# Substitutions in an antibody Fv against a Bacillus YopX domain protein

The target is a YopX protein domain-containing protein from Bacillus.

Target sequence: MRDKNGNTVELGNTIRFDEDHFGVGRERTVVTRFDGELGFEAYPNKSKEVIGLKHWQDEFEIVS

Starting Fv, numbered sequentially along each chain: VH: EVQLQQSGPGLVKPSQTLSLTCAISGDSLSSSGHFLNWIRQSPSRGLEWLGRTFNNDGWTNDYAVSVKSRITINPDTSKNQFSLQLNSVTPEDTAVYYCARIPAPSPDPDEKKRKDVWGQGTMVTVSS VL: QAVVTQPASVSGSPGQSITISCTGTSSDPRILSGISWYQQHPGKAPKLIIYEVDRRASGISYRFSGSKSGNTASLTISGLQAEDEANYYCSSRRKTISFGGGTKVTVL

Predicted structure:
């Protein structure tokens, strides 16, 4: 799993999306899904929905 | 087995409010990991998502921009139902209306929480 | 608001593979990150078959698969069968949800 700059994504990283896709900010913490894939919460502090990062690699970069 | 049963009038006059209700059986309305949606379908516009409500320590609503000024979706946990109100209807609101419980993309491994369930559909005609 | 387009129809013979495209109206591939696919038989409600581009919903045959490349998401039906004759809709998710116009699949 790599970000849009080719840097390796790790559990616990803070990532920033190019756009505010869900209206709750552009930054997310990388978490694991039930299937072991890396993902992010769609709505932090609102929903348990975790979206997989696999198809979003062109849209985010690691910031910490 | 989870089932959704729709009810509400099939004929509404222009400028009035369209009101539909979706009753859930086989699971709690408040069950997490799902979105409770209203979607409509017409020959001219195809499938159109109207909005949703979902529970995550409180109810959150999201509405389509096209109807945001006219739509309200309300959960009613005491009746295990959720409703659609669409104000100030015109003939362009004529469609088959569906309620649907659609799983969130993750995180629940429970297979039945990863299956969508739809109501039977309600044909609503907006006409004088 | 983000919009996706689909061909009006696709046809194939029993046993063949067919592919239905879902193309973003701009060249920005990010519209496709959360694509879902729905199947609808005449007179019935839609049914979710694929979500998150390539994940099958519960109970969906392995004959259905999803992918994306560039500005196009694709639904592929392998081993085409008569019951696959239906309308198929892609749906994008950004701040709101939008459906494509639908593709009628005809089994020849």
């Amino acid at each position: 799993m790599r970000d849009k700059n080719g840097n390796t994504v790790e559990l616990g990283n803070t990532i920033r999306f190019d756009e505010d896709h869900f209206g709750v900010g552009r930054e997310r913490t990388v978490v694991t899904r039930f299937d072991g894939e890396l993902g992010f919460e769609a709505y932090p502090n609102k929903s348990k929905e975790v979206i997989g990062l696999k198809h979003w690699q062109d849209e985010f970069e690691i910031v910490s | 087995e989870v089932q959704l049963q729709q009810s509400g009038p099939g004929l509404v006059k222009p400028s009035q409010t369209l009101s539909l209700t979706c009753a859930i059986s086989g699971d709690s309305l408040s069950s997490s990991g799902h979105f409770l949606n209203w979607i409509r379908q017409s020959p001219s516009r195809g499938l159109e998502w109207l909005g949703r409500t979902f529970n995550n320590d409180g109810w959150t609503n999201d509405y389509a921009v096209s109807v945001k000024s006219r739509i309200t979706i309300n959960p009613d946990t005491s009746k295990n139902q959720f409703s659609l109100q669409l104000n100030s209807v015109t003939p362009e609101d004529t469609a088959v209306y569906y309620c649907a419980r659609i799983p969130a993309p993750s995180p629940d491994p429970d297979e039945k929480k990863r299956k969508d369930v739809w109501g039977q559909g309600t044909m609503v005609t907006v006409s004088s | 608001q983000a919009v996706v387009t689909q061909p009006a129809s696709v046809s194939g013979s029993p046993g063949q593979s067919i592919t239905i495209s879902c193309t973003g109206t701009s060249s920005d591939p990010r519209i496709l990150s959360g694509i879902s696919w729905y199947q609808q038989h005449p007179g019935k409600a839609p049914k979710l078959i694929i979500y998150e581009v390539d994940r099958r919903a519960s109970g969906i045959s392995y004959r259905f698969s999803g992918s994306k490349s560039g500005n196009t998401a694709s639904l592929t039906i392998s081993g085409l069968q008569a019951e696959d004759e239906a309308n198929y809709y892609c749906s994008s998710r950004r701040k709101t949800i939008s459906f494509g116009g639908g593709t009628k699949v005809t089994v020849l």

All structures and binding outcomes here come from computation, and none has been measured.

## VH Asn56→Gln and VH Asp108→Met

Suppose someone swaps in VH Asn56→Gln and VH Asp108→Met. Would that be an upgrade for binding? No, the prediction is more of a wash.

In CDR-H2, VH Asn56 hydrogen-bonds to the backbone of the target's Lys46 and rests against Lys46 and Ser47. The longer glutamine loses that bond and lies against target Asn45 and Lys46. VH position 108, in CDR-H3, only grazes target Phe34 with either side chain. The starting design remains the parent, the design on which the next variant is built.

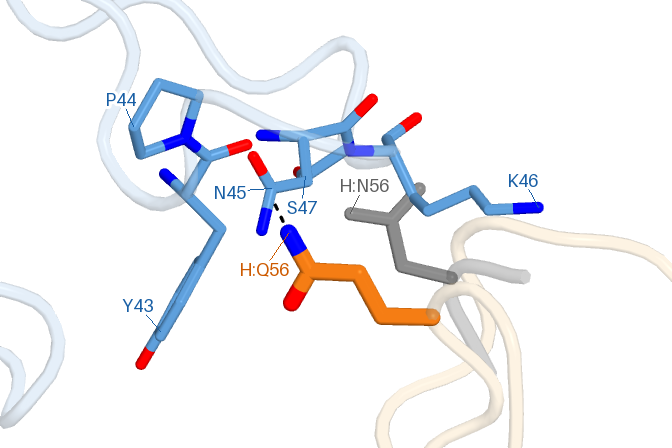
VH Asn56→Gln near target Tyr43 through Ser47, with the old binder overlaid on the new pose, the old side chain gray, the new one orange and target residues blue. In every panel, a dashed line is a polar contact in that particular model; the text goes by what most predictions agree on, which may be fewer bonds.

## VL Glu52→Leu and VL Arg94→Leu

Are VL Glu52→Leu and VL Arg94→Leu expected to increase affinity? No; a decrease is expected.

VL Glu52, in CDR-L2, forms a salt bridge with target Arg33 and a hydrogen bond to the Gly52 backbone. VL Arg94, in CDR-L3, pairs with target Glu19 and Glu59 and hydrogen-bonds to His21. A leucine side chain can make none of these bonds, which may explain the loss, but the variant's placement is too uncertain to describe its contacts. Neither substitution is kept.

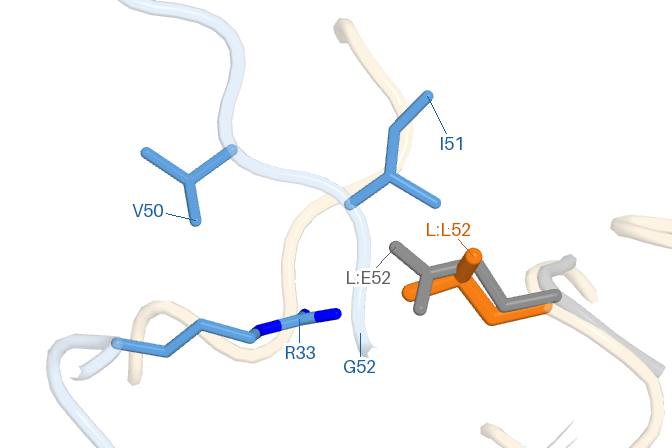
VL Glu52→Leu near target Arg33, Ile51 and Gly52, with the variant overlaid on the parent's pose.

## VH Asp57→Asn

Would you expect VH Asp57→Asn to loosen the binder's hold? No, the predicted hold is about the same.

This CDR-H2 aspartate has no consistent partner on the target, and asparagine only brushes target Asn45. Its charge seems to matter little in this pose, and the parent stays.

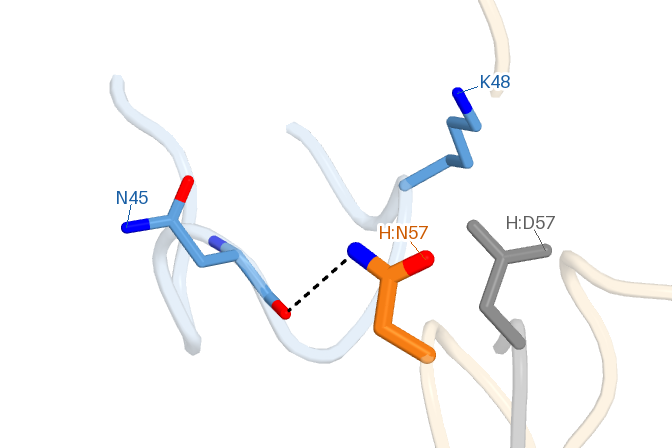
VH Asp57→Asn with target Asn45 and Lys48.

## VH Ser106→Asn and VL Gly34→Phe

Does the variant with VH Ser106→Asn and VL Gly34→Phe gain or lose affinity compared with the parent? It gains a great deal of predicted affinity.

In CDR-H3, VH Ser106 skims the surface, whereas asparagine settles against target Arg33, Phe34 and Val50 and hydrogen-bonds to the backbone of that phenylalanine. In CDR-L1, VL Gly34 hardly reaches target Trp56, but the new ring presses against both Ile51 and Trp56, plausibly burying nonpolar surface. Either substitution could drive the gain, and both go into the new parent.

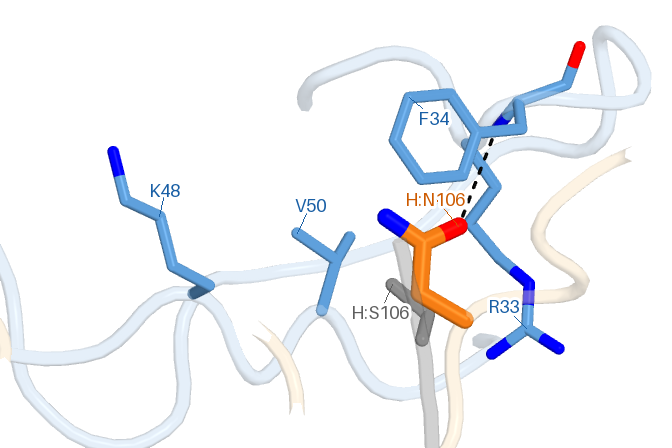
VH Ser106→Asn with target Arg33, Phe34, Lys48 and Val50.

## VH Asn106→Lys

Is it true or false that VH Asn106→Lys strengthens binding? False; modelled binding gets weaker.

Lysine gives up asparagine's backbone hydrogen bond and close fit, retaining only a glancing contact with target Phe34. A long, positive side chain may also sit poorly near target Arg33 and Lys48. The parent keeps asparagine.

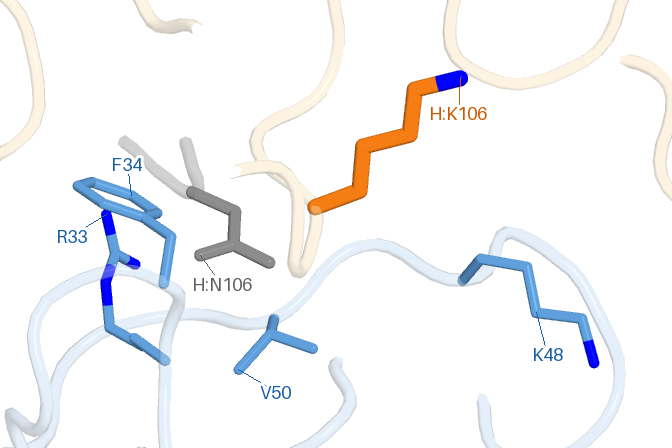
VH Asn106→Lys with target Arg33, Phe34, Lys48 and Val50.

## VL Arg55→Asn

Is the binder weaker or stronger with VL Arg55→Asn? Neither, by prediction.

VL Arg55, in CDR-L2, forms salt bridges with target Asp35 and Glu37 but also lies near the positive Arg33. Asparagine makes no lasting contact. Losing attraction and repulsion together may roughly cancel, so a salt bridge is best judged alongside its neighbours. Arginine stays.

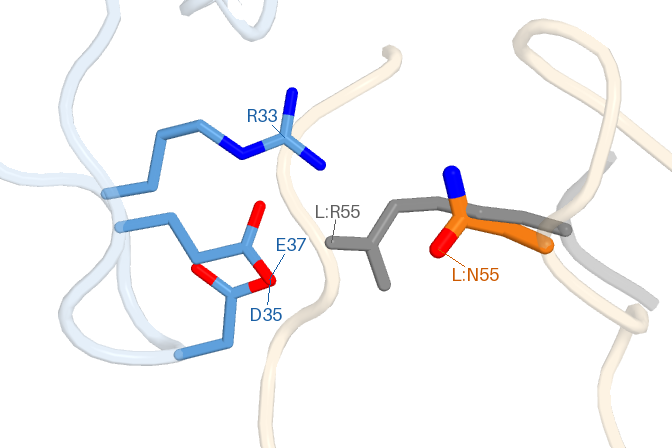
VL Arg55→Asn with target Arg33, Asp35 and Glu37.

## VH Phe35→Asp and VH Pro105→Gly

Suppose VH Phe35→Asp and VH Pro105→Gly go in together. Would that be an upgrade? Yes, a predicted upgrade.

Both original residues lean on target Glu49. Now VH Asp35, in CDR-H1, hydrogen-bonds to target Tyr43, while the backbone of VH Gly105, in CDR-H3, bonds to target Glu49. Glycine offers flexibility and a backbone NH that proline lacks, which may suit this carboxylate.

The pose also shifts: VH Phe54 and VH Asn56 reach target Val24, VH Arg52 bonds to the backbone of target Phe22, and VH Asn106 loses its hydrogen bond. The gain belongs to the pair, and both carry forward.

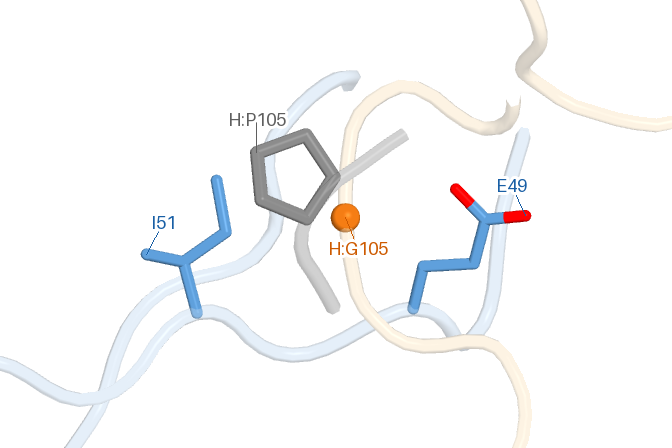
VH Pro105→Gly near target Glu49 and Ile51, with the old binder overlaid on the new pose.

## VH Asn56→Tyr

Is VH Asn56→Tyr expected to raise affinity for the target? Yes, an increase is expected.

In the shifted pose, asparagine touches target Val24 and Tyr43. Tyrosine keeps both, extends to Pro44 and Lys46, and hydrogen-bonds to the Pro44 backbone. A broad ring with a polar tip appears to suit this mix of nonpolar surface and exposed backbone. The variant becomes the parent.

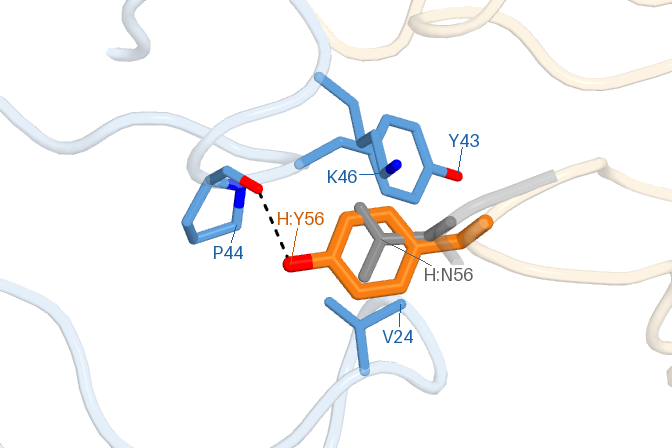
VH Asn56→Tyr with target Val24, Tyr43, Pro44 and Lys46.

## VH Tyr56→Leu

Would you expect VH Tyr56→Leu to loosen the hold on the target? Yes, the modelled hold loosens.

Leucine still meets target Val24, Tyr43 and Lys46 but loses both the packing and the hydrogen bond at Pro44. This suggests that hydrophobicity alone cannot replace tyrosine's reach and hydroxyl. Tyrosine is retained.

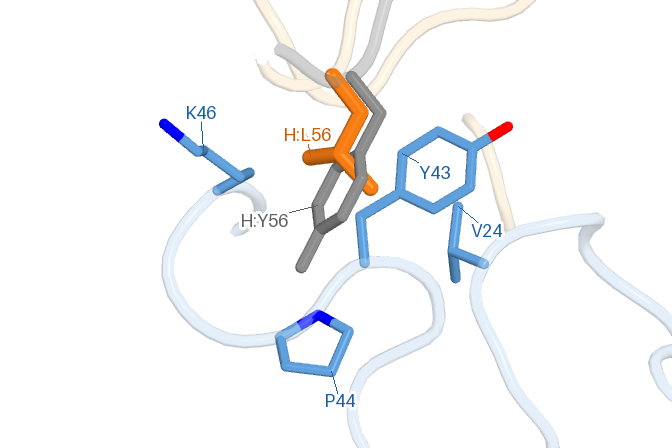
VH Tyr56→Leu with target Val24, Tyr43, Pro44 and Lys46.

## VL Arg94→Gly

Does the VL Arg94→Gly variant gain or lose affinity relative to the parent? It is predicted to lose affinity.

Arginine bridges target Glu19 and Glu59 and lies against His21, while glycine leaves only a faint touch on the histidine. Changed alone this time, VL Arg94 looks valuable in itself, probably because it complements the acidic patch. It stays in the parent.

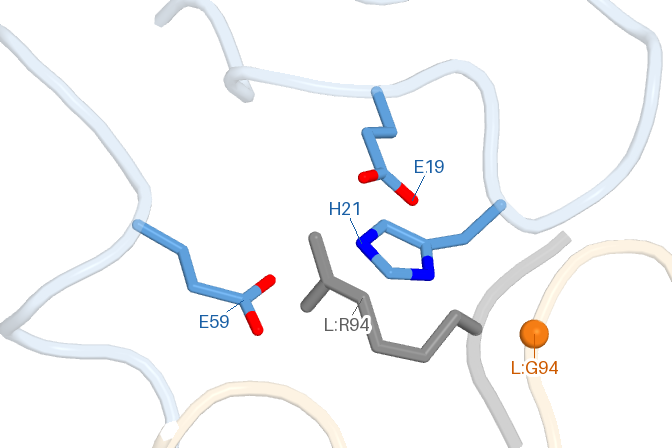
VL Arg94→Gly with target Glu19, His21 and Glu59.

## VH Asp35→Tyr and VL Ser33→Arg

True or false: do VH Asp35→Tyr and VL Ser33→Arg strengthen binding? False; computed binding gets far weaker.

Tyrosine trades aspartate's hydrogen bond to target Tyr43 for packing there, plus bonds to Ser47 and Glu49. In CDR-L1, arginine keeps serine's contact with target Trp56 and adds salt bridges to Asp58 and Glu59. These new contacts do not explain the drop. Losses nearby may contribute, since VH Arg52 no longer bonds to target Phe22 and VH Phe54 leaves target Gly23. Both substitutions are dropped.

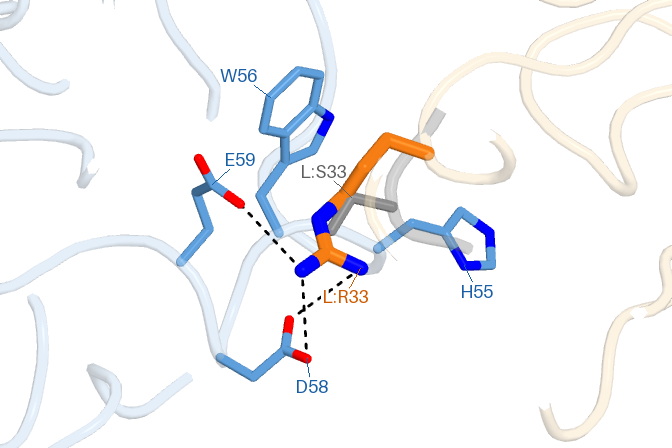
VL Ser33→Arg with target His55, Trp56, Asp58 and Glu59.

## VH Ser32→Arg and VH Tyr56→Leu

Weaker or stronger: the binder with VH Ser32→Arg and VH Tyr56→Leu? Weaker, as modelled.

In CDR-H1, arginine rests against target Lys46 just as serine does, with no new bond. Leucine again forfeits target Pro44. Because leucine is unfavourable alone, it could account for the decline, and arginine does not rescue it. The parent is unchanged.

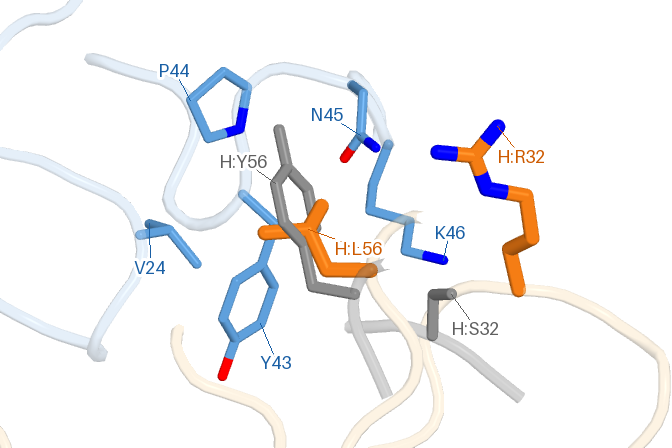
VH Tyr56→Leu and VH Ser32→Arg with target Val24 and Tyr43 through Lys46.

## VH Lys112→Asn

Suppose someone introduces VH Lys112→Asn. Would binding get an upgrade? No, it is predicted to come out about even.

Both side chains at this CDR-H3 position lie against target Phe34, and asparagine adds a hydrogen bond to Arg33. Such a bond may bring little net benefit if it merely replaces bonds to water. Lysine remains.

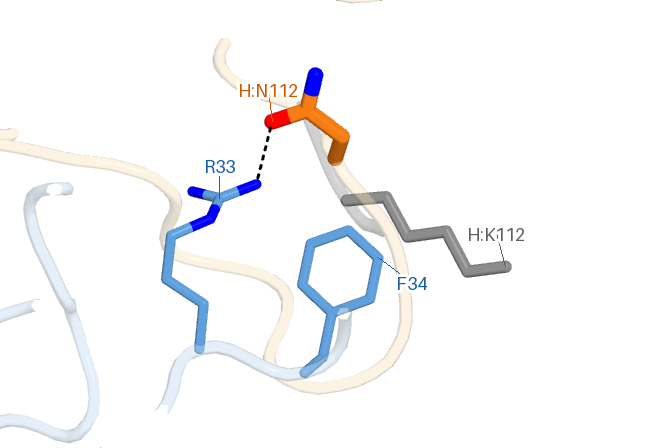
VH Lys112→Asn with target Arg33 and Phe34.

## VH Asn106→Gly and VH Pro107→Tyr

Are VH Asn106→Gly and VH Pro107→Tyr expected to increase affinity? No; little change is expected.

In the current parent, VH Asn106 only skirts the target, and glycine does likewise. Tyrosine exchanges proline's contact with target Glu49 for one with target Phe34. This stretch of CDR-H3 seems to tolerate the trade, but neither substitution is adopted.

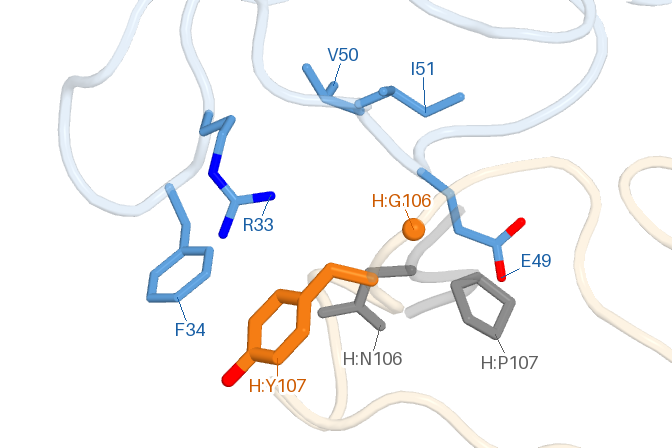
VH Asn106→Gly and VH Pro107→Tyr with target Arg33, Phe34 and Glu49 through Ile51.

## VH Asp35→Ser and VL Phe34→Ser

Would you expect VH Asp35→Ser with VL Phe34→Ser to loosen the binder's grip? Yes, the predicted grip loosens greatly.

VH Ser35 loses the hydrogen bond to target Tyr43 and finds no regular partner. VL Phe34 spans target Phe22, Ile51 and Trp56, whereas serine reaches only the tryptophan. A polar link and a hydrophobic fit disappear together, so their costs cannot be separated. The parent stands.

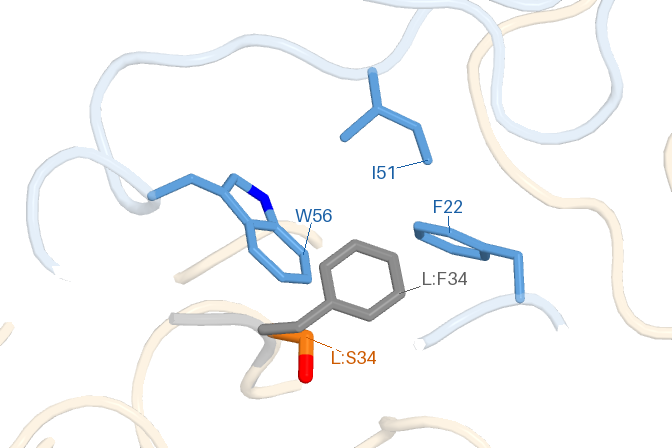
VL Phe34→Ser with target Phe22, Ile51 and Trp56.

## VL Asp54→Tyr

Does VL Asp54→Tyr gain or lose affinity against the parent? It loses computed affinity by a wide margin.

This CDR-L2 aspartate makes a salt bridge with target Lys54 and a hydrogen bond with His55. Tyrosine touches both residues but makes neither bond, suggesting that the site rewards a compact carboxylate over added bulk. Aspartate is kept.

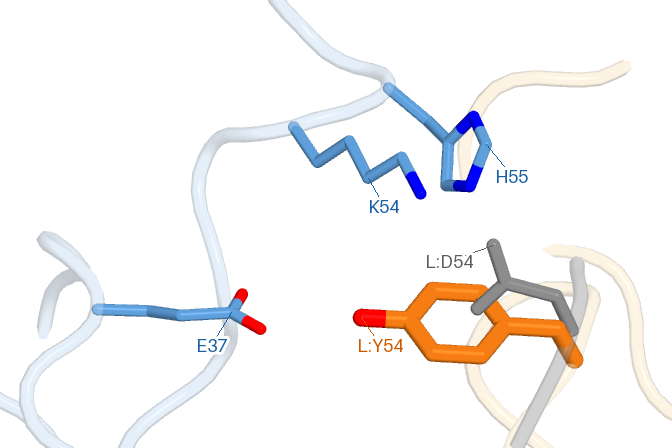
VL Asp54→Tyr with target Glu37, Lys54 and His55.

## VH Asp35→His and VH Asn106→Pro

Is it true or false that VH Asp35→His and VH Asn106→Pro strengthen binding? False; predicted binding is much weaker.

Histidine sits against target Tyr43 without aspartate's hydrogen bond. Proline meets target Phe34 more closely than asparagine does, though it may constrain the loop. As in the variant carrying VH Tyr35, VH Arg52 and VH Phe54 lose contacts with target Phe22 and Gly23. A ring at VH position 35 may therefore disturb its neighbours, although no variant tests this alone. Neither substitution is kept.

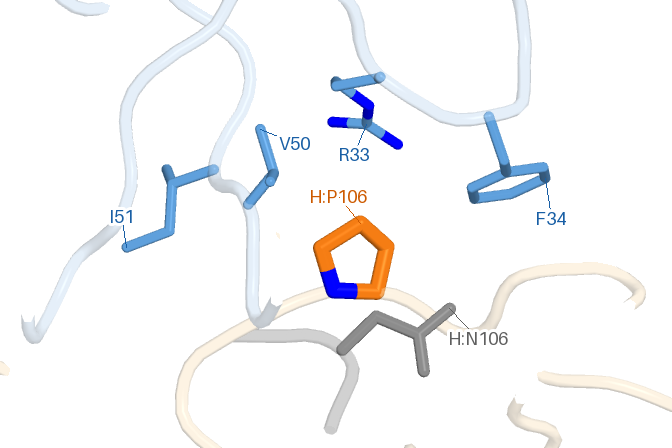
VH Asn106→Pro with target Arg33, Phe34, Val50 and Ile51.

## The resulting design

The best design carries VH Phe35→Asp, VH Asn56→Tyr, VH Pro105→Gly, VH Ser106→Asn and VL Gly34→Phe. It is predicted to bind far better than the start, and its interface is modelled with confidence.

Its sequence: VH: EVQLQQSGPGLVKPSQTLSLTCAISGDSLSSSGHDLNWIRQSPSRGLEWLGRTFNYDGWTNDYAVSVKSRITINPDTSKNQFSLQLNSVTPEDTAVYYCARIPAGNPDPDEKKRKDVWGQGTMVTVSS VL: QAVVTQPASVSGSPGQSITISCTGTSSDPRILSFISWYQQHPGKAPKLIIYEVDRRASGISYRFSGSKSGNTASLTISGLQAEDEANYYCSSRRKTISFGGGTKVTVL

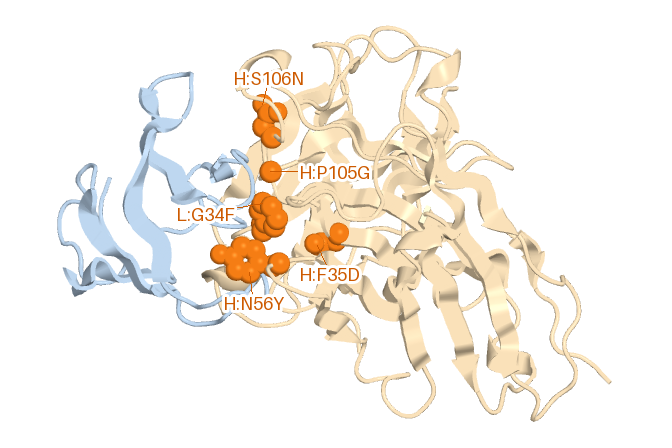
The whole final complex, with the target pale blue, the binder pale orange and side chains that differ from the start as orange spheres.

## What this target wants from a binder

The predictions favour aromatic side chains at two sites. Tyrosine at VH 56 covers target Val24, Tyr43, Pro44 and Lys46 and bonds to the backbone, outperforming asparagine and leucine. Phenylalanine at VL 34 covers target Phe22, Ile51 and Trp56, though its support comes only from paired substitutions.

They also favour matched charges: aspartate at VL 54 beside target Lys54 and His55, and arginine at VL 94 facing target Glu19 and Glu59. Aspartate at VH 35 and glycine at VH 105 are favoured as a pair, supplying hydrogen bonds to target Tyr43 and Glu49.

The modelled outcomes argue against removing those matched charges or placing lysine at VH 106, and every paired variant that replaces VH Asp35 fares far worse. Asparagine at VH 57, VH 112 or VL 55 makes little difference where tried. Extra bonds alone do not guarantee better predicted binding, especially when existing contacts are lost along the way.